A tryptophan on a loop of the target, a DUF3298 domain-containing protein from Halomonadaceae, marks the site considered here, together with a nearby tyrosine and proline. The binder is a helical miniprotein of 63 residues.

Target sequence: MLRYSIGLTVISLLLLGGCQSSDDAPAEPLKLASIAVEKEYFAPGCQEAQCSTVTVSALMFPQSPELTDQLQKRLLTLAMGITEEGALPADGWDAYAQNFFELAEEDNRTAPGTMTSEALLEAKVYGQHNDLLILELESYVYHAGQAHGLPMTEFMVIDERLQRVVDPEDMLLEGQQEAFQALLDQAHQRWITELGHDEQFAVSWPLSENRNIAPLATAWEVKYNVYDIAPYAVGQPILTLPLDALEGIAKPRYLGK

Starting design: MSEEEREREERKEEIMRIKKKQWLEMDDKKLSRAFIQFLSNADDEFAEKLVLEAYREVKRARR

Predicted starting complex, target first:
């Protein structure tokens, strides 16, 4: 029924065995290796070059089935777009593609056209430092009949030592949430001014709650989705927080030291 | 804001008021699809805000 190509590319697999042909050098600690997950799905019964498609370009971690499962669930949740609170994602790539094509077929029956539906699901390395692996998860979902698709983004921060996802709230020192919010408010005002907008913009598009934080080696980035703090045409805004401003607010682990 | 822009906004408000009543009657799957359809086809910033707020109001009212 579904057509897909399964492509597994070994990006980096470091296997450190005590009996391998290494010399007297000390064994290096294991890093969290990742393998590319490449999948293409085509709508059932499509025999033309213009097929509705689902494309996956993500990662898996051979050392951690748990992180692999969390990445998949997060990316599939992201691909749902703006939905009801607590909505559950499809159980895996295949189920998502099947559901997506069922919607595409329904759309064609009720509003026939020549447009095809497309879903692009991606996970890539965005940064790495201090044994933190920072991924950016992205989706772009277009349903035939829409004027444009819906792009969505989410950072997934992994502690490579613990092989666990970092909760953004755990990046801050205890009791520093209000101080962090004040830095965001200031960054938001600078961003509005730099774009050439006046204060009426913030009344129309106020700063909203956001936990999408990338603690990069050079700065923290707080990234918003389309519609969050600006109209669609502005894209996905990034508020940048200098590391110096985060001293005494963020835990030192996340300040690139 | 011109008088023509005000009239267009008033028309969009009336359309959305009618759609909100319809949205309150939909199940979650139908609501999500109708919302995304309206949002993706909003033709200006005012329309985008109107559709987003309508969806949030419907979600609050269904709770």
């Amino acid at each position: 029924m579904l057509r897909y190509s399964i492509g597994l590319t070994v990006i980096s697999l470091l296997l450190l065995g005590g009996c391998q042909s290494s010399d007297d050098a000390p064994a290096e600690p294991l890093k969290l290796a990742s393998i590319a997950v490449e999948k293409e799905y085509f709508a059932p019964g499509c025999q033309e070059a213009q097929c509705s498609t689902v494309t996956v370009s993500a990662l898996m971690f051979p050392q951690s089935p748990e992180l692999t499962d969390q990445l998949q669930k997060r990316l599939l949740t992201l691909a749902m777009g703006i939905t009801e609170e607590g909505a559950l994602p499809a159980d895996g790539w295949d189920a998502y593609a099947q559901n997506f094509f069922e919607l595409a077929e329904e759309d064609n029956r009720t509003a026939p056209g020549t447009m095809t539906s497309e879903a692009l699901l991606e996970a890539k390395v965005y940064g790495q430092h201090n044994d933190l692996l920072i991924l950016e998860l992205e989706s772009y979902v277009y349903h035939a009949g829409q004027a444009h698709g819906l792009p969505m983004t989410e950072f997934m921060v992994i502690d490579e030592r613990l092989q666990r996802v970092v909760d953004p709230e755990d990046m801050l020192l205890e009791g520093q949430q209000e101080a962090f919010q004040a830095l965001l408010d200031q960054a938001h005002q600078r961003w509005i001014t730099e774009l050439g907008h006046d204060e009426q913009f913030a009344v129309s598009w106020p700063l909203s709650e956001n936990r999408n934080i990338a603690p990069l080696a050079t700065a923290w980035e707080v990234k918003y989705n389309v519609y969050d703090i600006a109209p669609y045409a502005v894209g996905q805004p990034i508020l940048t927080l200098p590391l110096d401003a985060l001293e005494g607010i963020a835990k030192p682990r996340y300040l690139g030291k | 804001m011109s008088e023509e822009e005000r009239e267009r906004e008033e028309r969009k408000e009336e359309i959305m008021r009618i759609k909100k009543k319809q949205w309150l009657e939909m199940d979650d799957k139908k609501l999500s699809r109708a919302f995304i359809q309206f949002l993706s086809n909003a033709d200006d910033e005012f329309a985008e805000k109107l559709v987003l707020e309508a969806y949030r109001e419907v979600k609050r009212a269904r709770r």

All structures and effects come from comparing computed models, not from measurement. Initially, the binder's third helix lays E45, E48, K49 and L52 across the target's W205, Y227 and P231. Its second helix meets the target loop around Q146 and reaches I82, L103 and D107. Mutations always refer to the binder.

## Aspartate at 48

Relative to the starting design, E48→D sharply reduces predicted binding. The glutamate rests against target Y227 and P231 and hydrogen-bonds to the backbone of Y232, whereas the variant has no reliable placement. Aspartate keeps the charge but is one carbon shorter, probably too short for that bond.

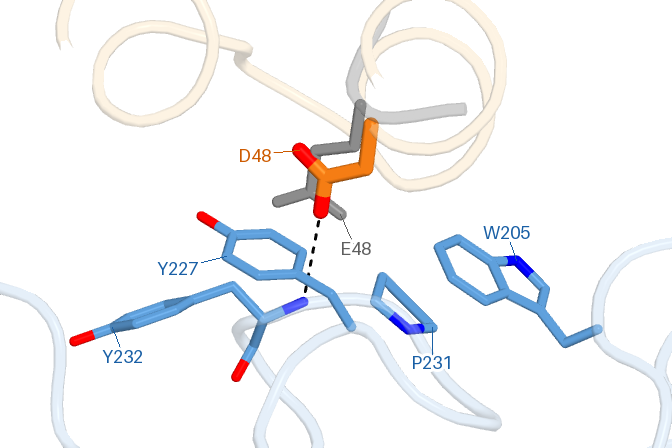
E48→D, with the old side chain gray, the new one orange and target W205, Y227, P231 and Y232 blue. In every panel, a dashed line is a polar contact in that particular model; only those that persist from model to model count as bonds in the text.

## Serine at 28, alanine at 45

Built from the running best, the design with D28→S and E45→A is predicted to be a much weaker binder. It removes a like charge near target E84, but also the glutamate that packs against and hydrogen-bonds to target W205. No convincing complex emerges, and neither mutation can be blamed alone.

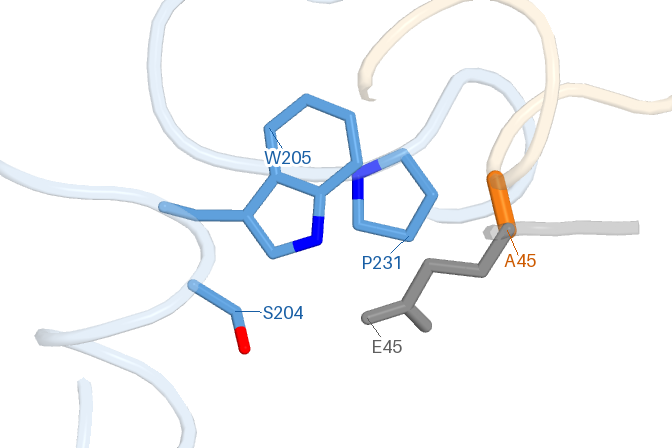
E45→A, overlaid on the earlier pose beside target S204, W205 and P231.

## Histidine at 40

Once S40→H is made, the modelled interaction is severely undermined. Serine lies against target Q146, with a backbone hydrogen bond to H148. The variant's position is uncertain, perhaps because so close an approach leaves little room for a ring.

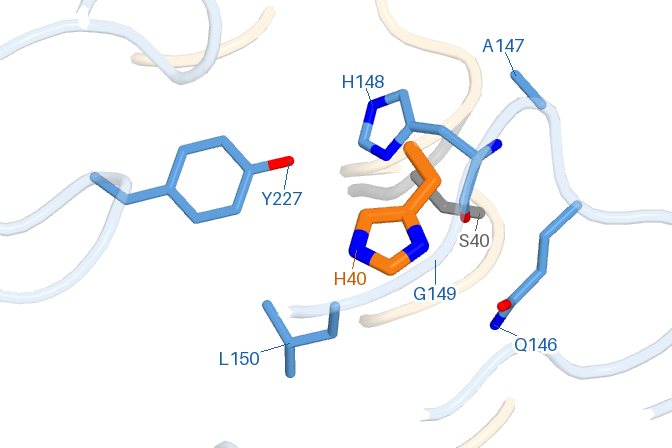
S40→H beside target Q146, A147 and H148.

## Methionine at 48

It would seem that E48→M leaves predicted affinity lower. Methionine lacks the hydrogen bond to target Y232 and only grazes W205 and Y227. The binder shifts, gaining contacts with target G145 and Q146, while its R33 loses both L103 and the salt bridge to D107. Length without a polar tip appears insufficient.

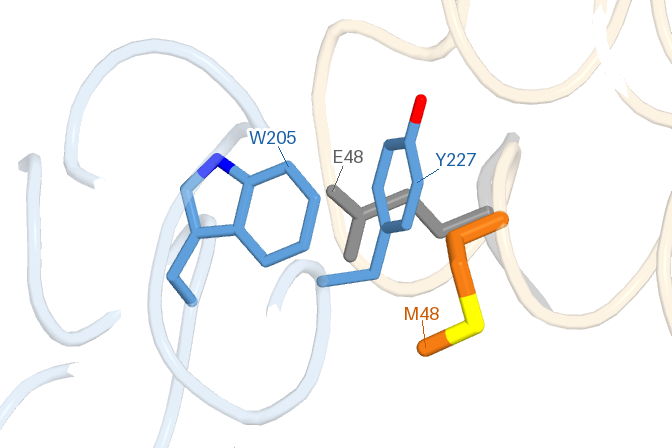
E48→M near target W205 and Y227, with the old binder overlaid on the new pose.

## Tyrosine at 49

What K49→Y does to predicted binding is reduce it. Tyrosine retains lysine's packing against target S204 and W205, but not its hydrogen bond to the S204 backbone. Binder E48 gains contact with W205, yet E45 loses its hold on that ring and R33 leaves target L103. The aromatic bulk apparently fails to repay the lost hydrogen bonds.

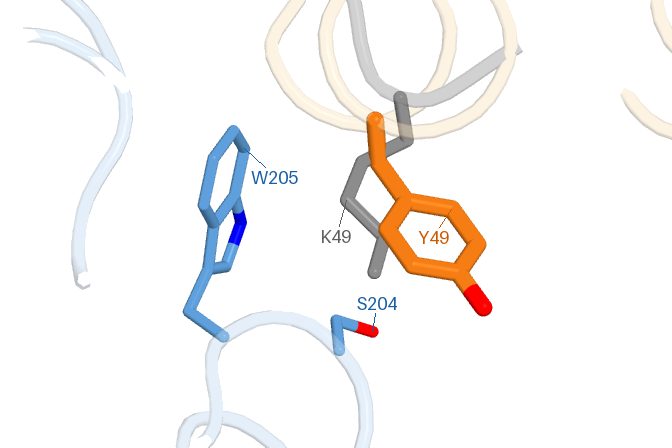
K49→Y beside target S204 and W205.

## Glutamine at 40, tyrosine at 48

The design combining S40→Q and E48→Y is expected to bind far more weakly than the running best. Larger side chains replace those meeting target Q146 and H148 on one side and Y227, P231 and Y232 on the other. Crowding is plausible at either, but no dependable structure distinguishes them.

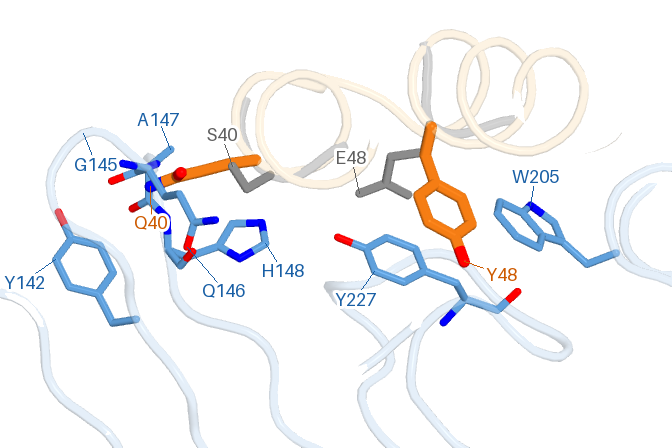
S40→Q and E48→Y, overlaid on the earlier pose near target Q146, H148, W205 and Y227.

## Glutamine at 48

With E48→Q, the computed interaction is greatly strengthened, and this design becomes the running best. Glutamine preserves the packing on target Y227 and P231 and the bond to the Y232 backbone. Elsewhere, binder I36 gains target I82, and S40 hydrogen-bonds to the target's A147 backbone. The amide presumably offers glutamate's reach without the cost of partly burying a charge.

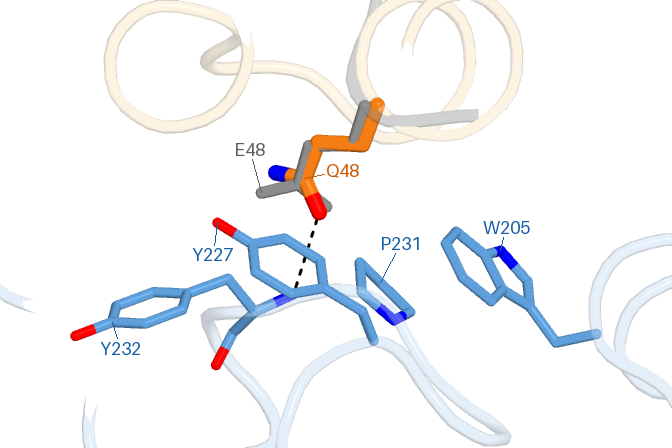
E48→Q among target W205, Y227, P231 and Y232.

## Alanine at 39, methionine at 41

Together, L39→A and N41→M appear to leave predicted affinity much lower, with no settled binding mode. In the running best, L39 leans on target Y227, while N41 merely brushes G145 and A147. Lost hydrophobic packing is a likely cause, although the methionine may contribute.

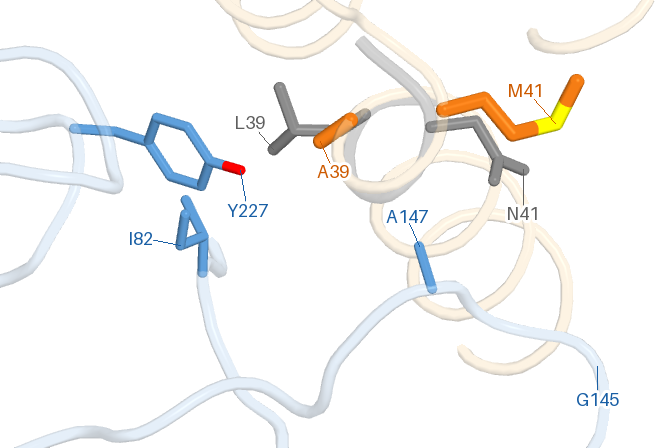
L39→A and N41→M near target I82, G145, A147 and Y227.

## Lysine at 28, valine at 48

Relative to the running best, D28→K with Q48→V greatly reduces modelled binding. Lysine replaces a repulsive charge and lies against target E84. Valine touches target W205 and Y227 but gives up P231 and the Y232 hydrogen bond. That loss may outweigh new bonds from binder S32 and Y55 to the target backbone at I82 and E84.

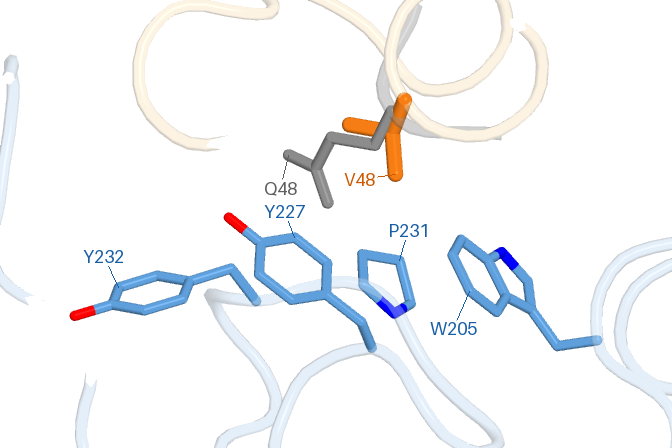
Q48→V among target W205, Y227, P231 and Y232.

## Valine at 39, methionine at 48

Built from the running best, the L39→V and Q48→M design is by far the weaker predicted binder, and cannot be placed reliably. Both original residues contact target Y227. Valine shortens one, and methionine strips the other of the amide that bonds to Y232, so either could be responsible.

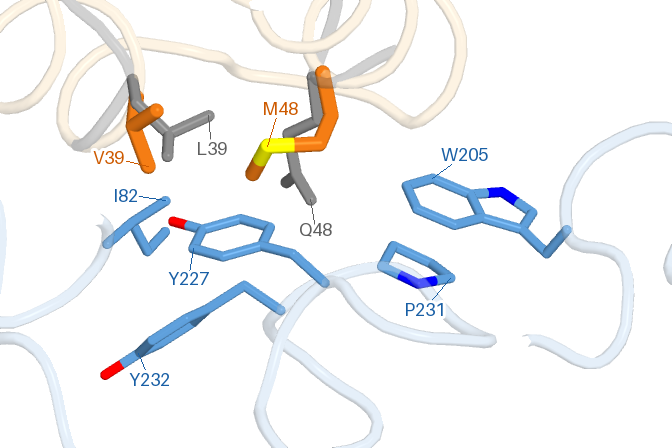
L39→V and Q48→M, overlaid on the earlier pose near target I82, Y227 and Y232.

## Arginine at 39

Once L39→R is made, the predicted interaction is badly undermined. Leucine's contact with target Y227 gives way to an ill-defined complex. This single mutation suggests that the space beside the ring suits a nonpolar side chain better than a long, charged one.

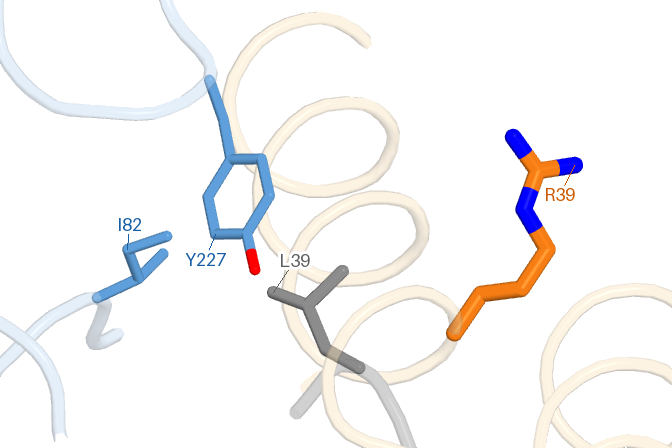
L39→R beside target I82 and Y227.

## Phenylalanine at 37, glycine at 45

It would seem that Q37→F and E45→G leave predicted affinity higher, and both join Q48 in the running best. Phenylalanine trades a hydrogen bond to the target's G145 backbone for packing across H143, G145 and Q146. Glycine relinquishes most contact with target W205 and P231, while Q48 gains W205. Binder R33 also engages H143, although I36 loses target I82 and K49 loses S204. Broader coverage of the loop may explain the gain, but neither mutation is tested alone.

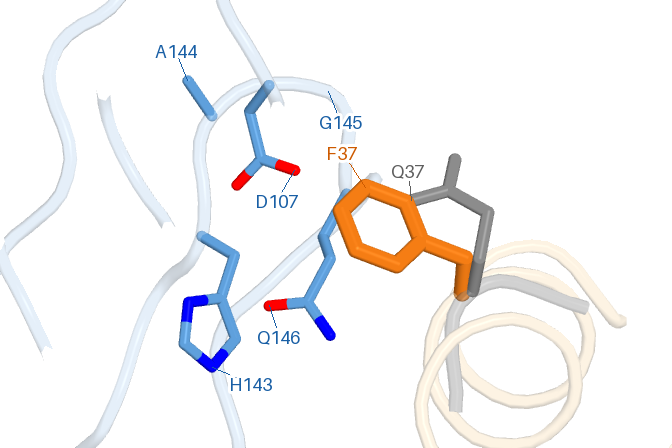
Q37→F beside target H143, G145 and Q146.

## Leucine at 48

The effect of Q48→L on computed binding is a steep reduction. Glutamine contacts target W205, Y227 and P231 and bonds to Y232, whereas the leucine design finds no trustworthy pose. Despite the surrounding rings, hydrophobicity seems no substitute for the hydrogen bond.

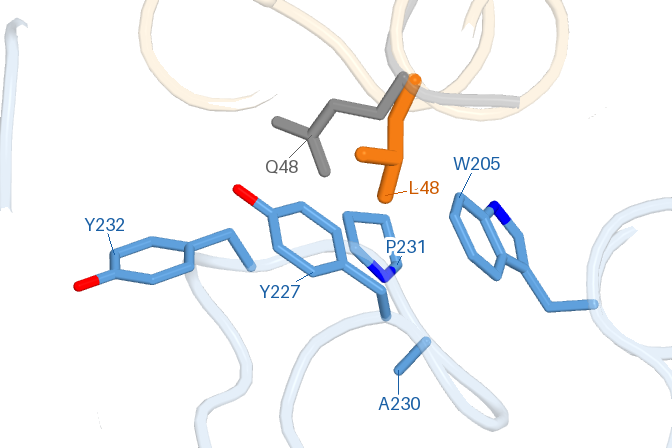
Q48→L, overlaid on the earlier pose among target W205, Y227, P231 and Y232.

## Proline at 28

The D28→P design is predicted to be neither stronger nor weaker than the running best. Proline removes the like charge near target E84 and scarcely touches it. Binder R63 gains a salt bridge to target E85, while R33 loses packing on H143. The repulsion may be minor, or these changes may cancel.

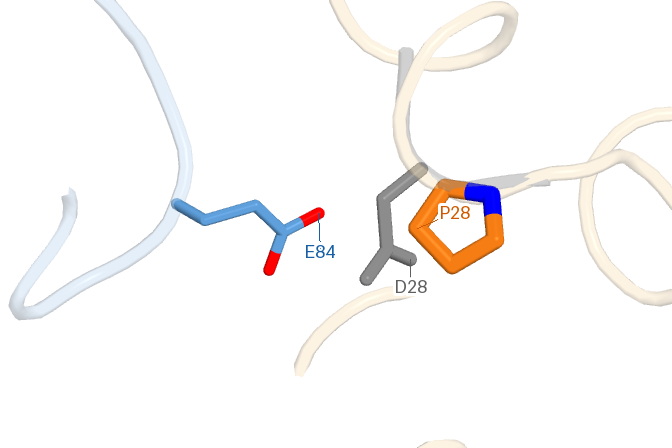
D28→P near target E84.

## Tyrosine at 29, phenylalanine at 40

Once K29→Y and S40→F are made, the modelled interaction is heavily undermined. Tyrosine exchanges a salt bridge with target E106 for packing on L103, E106 and D107 and a hydrogen bond to D107. Phenylalanine touches target Q146 and H148, but the backbone bond to H148 disappears. The binder shifts, and its F37 loses H143 and G145. Bulk at 40 is again suspect, though not isolated here.

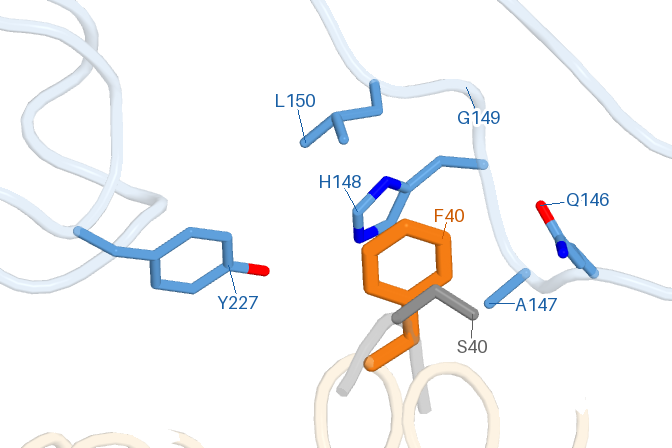
S40→F beside target Q146, A147 and H148.

## Alanine at 63

R63→A would seem to leave predicted affinity where it was. Neither side chain holds a steady target contact from the binder's terminus, which probably explains the indifference. New packing elsewhere, on target I82 and T83, brings no evident benefit, and the mutation is not retained.

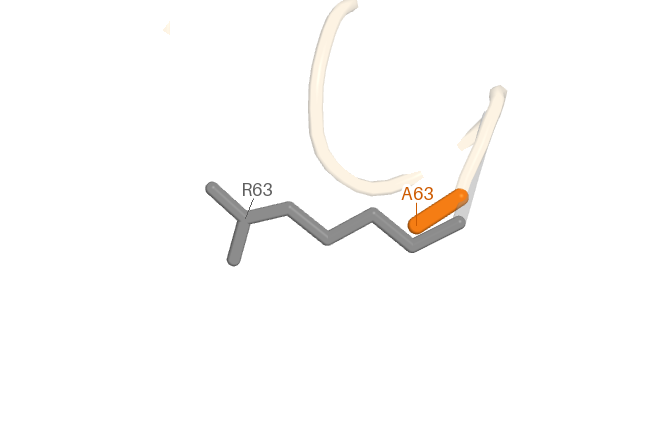
R63→A, with no target residue close enough to draw.

## Leucine at 36

What I36→L does to predicted binding is essentially nothing, so the running best stands. Isoleucine skims target Q146 and L150, whereas leucine settles against T83, as do binder S32 and Y55. These gains may be offset as binder R33 loses target L103 and F37 loses H143.

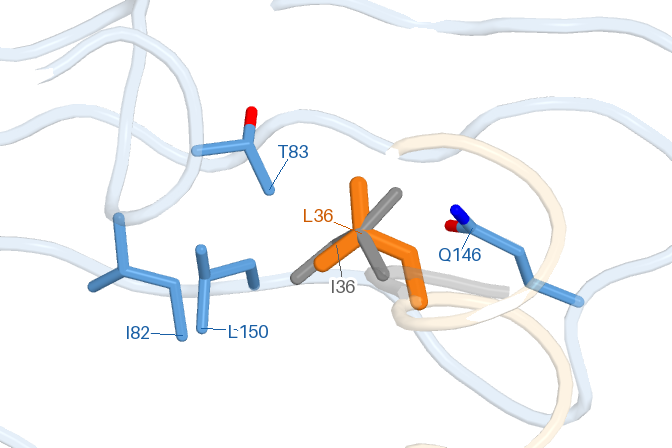
I36→L among target I82, T83, Q146 and L150.

## What the target asks of a binder

The best design overall carries Q37→F, E45→G and E48→Q. It is predicted to bind far better than the starting design, through a confidently modelled interface.

Final sequence: MSEEEREREERKEEIMRIKKKQWLEMDDKKLSRAFIFFLSNADDGFAQKLVLEAYREVKRARR

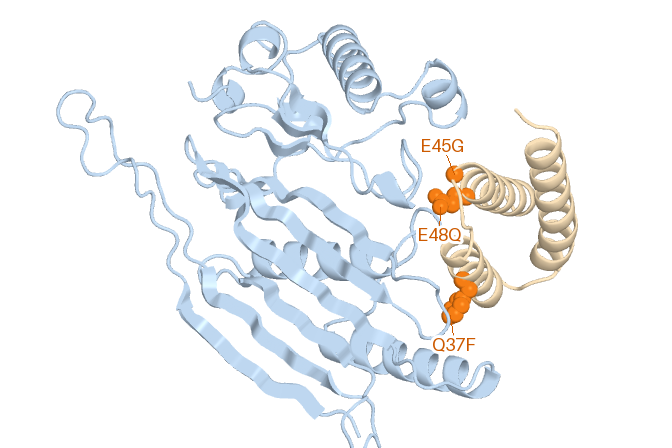
The final complex, with the target pale blue, the binder pale orange and the side chains that differ from the start as orange spheres.

The predictions favor, above all, glutamine at binder position 48, a neutral, polar side chain long enough to lie among target W205, Y227 and P231 and bond to the Y232 backbone. Around it, binder L39 and L52 supply nonpolar packing on Y227, and K49 rests on W205. At the target loop from H143 to H148, the models favor a small serine at 40 and phenylalanine at 37, the latter supported only alongside glycine at 45. Binder K29 and R33 complement target E106 and D107 with positive charge, although neither is tested alone.

The predictions disfavor shorter or nonpolar residues at 48, bulk at 40, arginine at 39 and tyrosine at 49. Smaller residues at 39 also fare poorly, though they are tried only in pairs. Positions 28, 36 and 63 tolerate the single mutations examined, without predicted gain.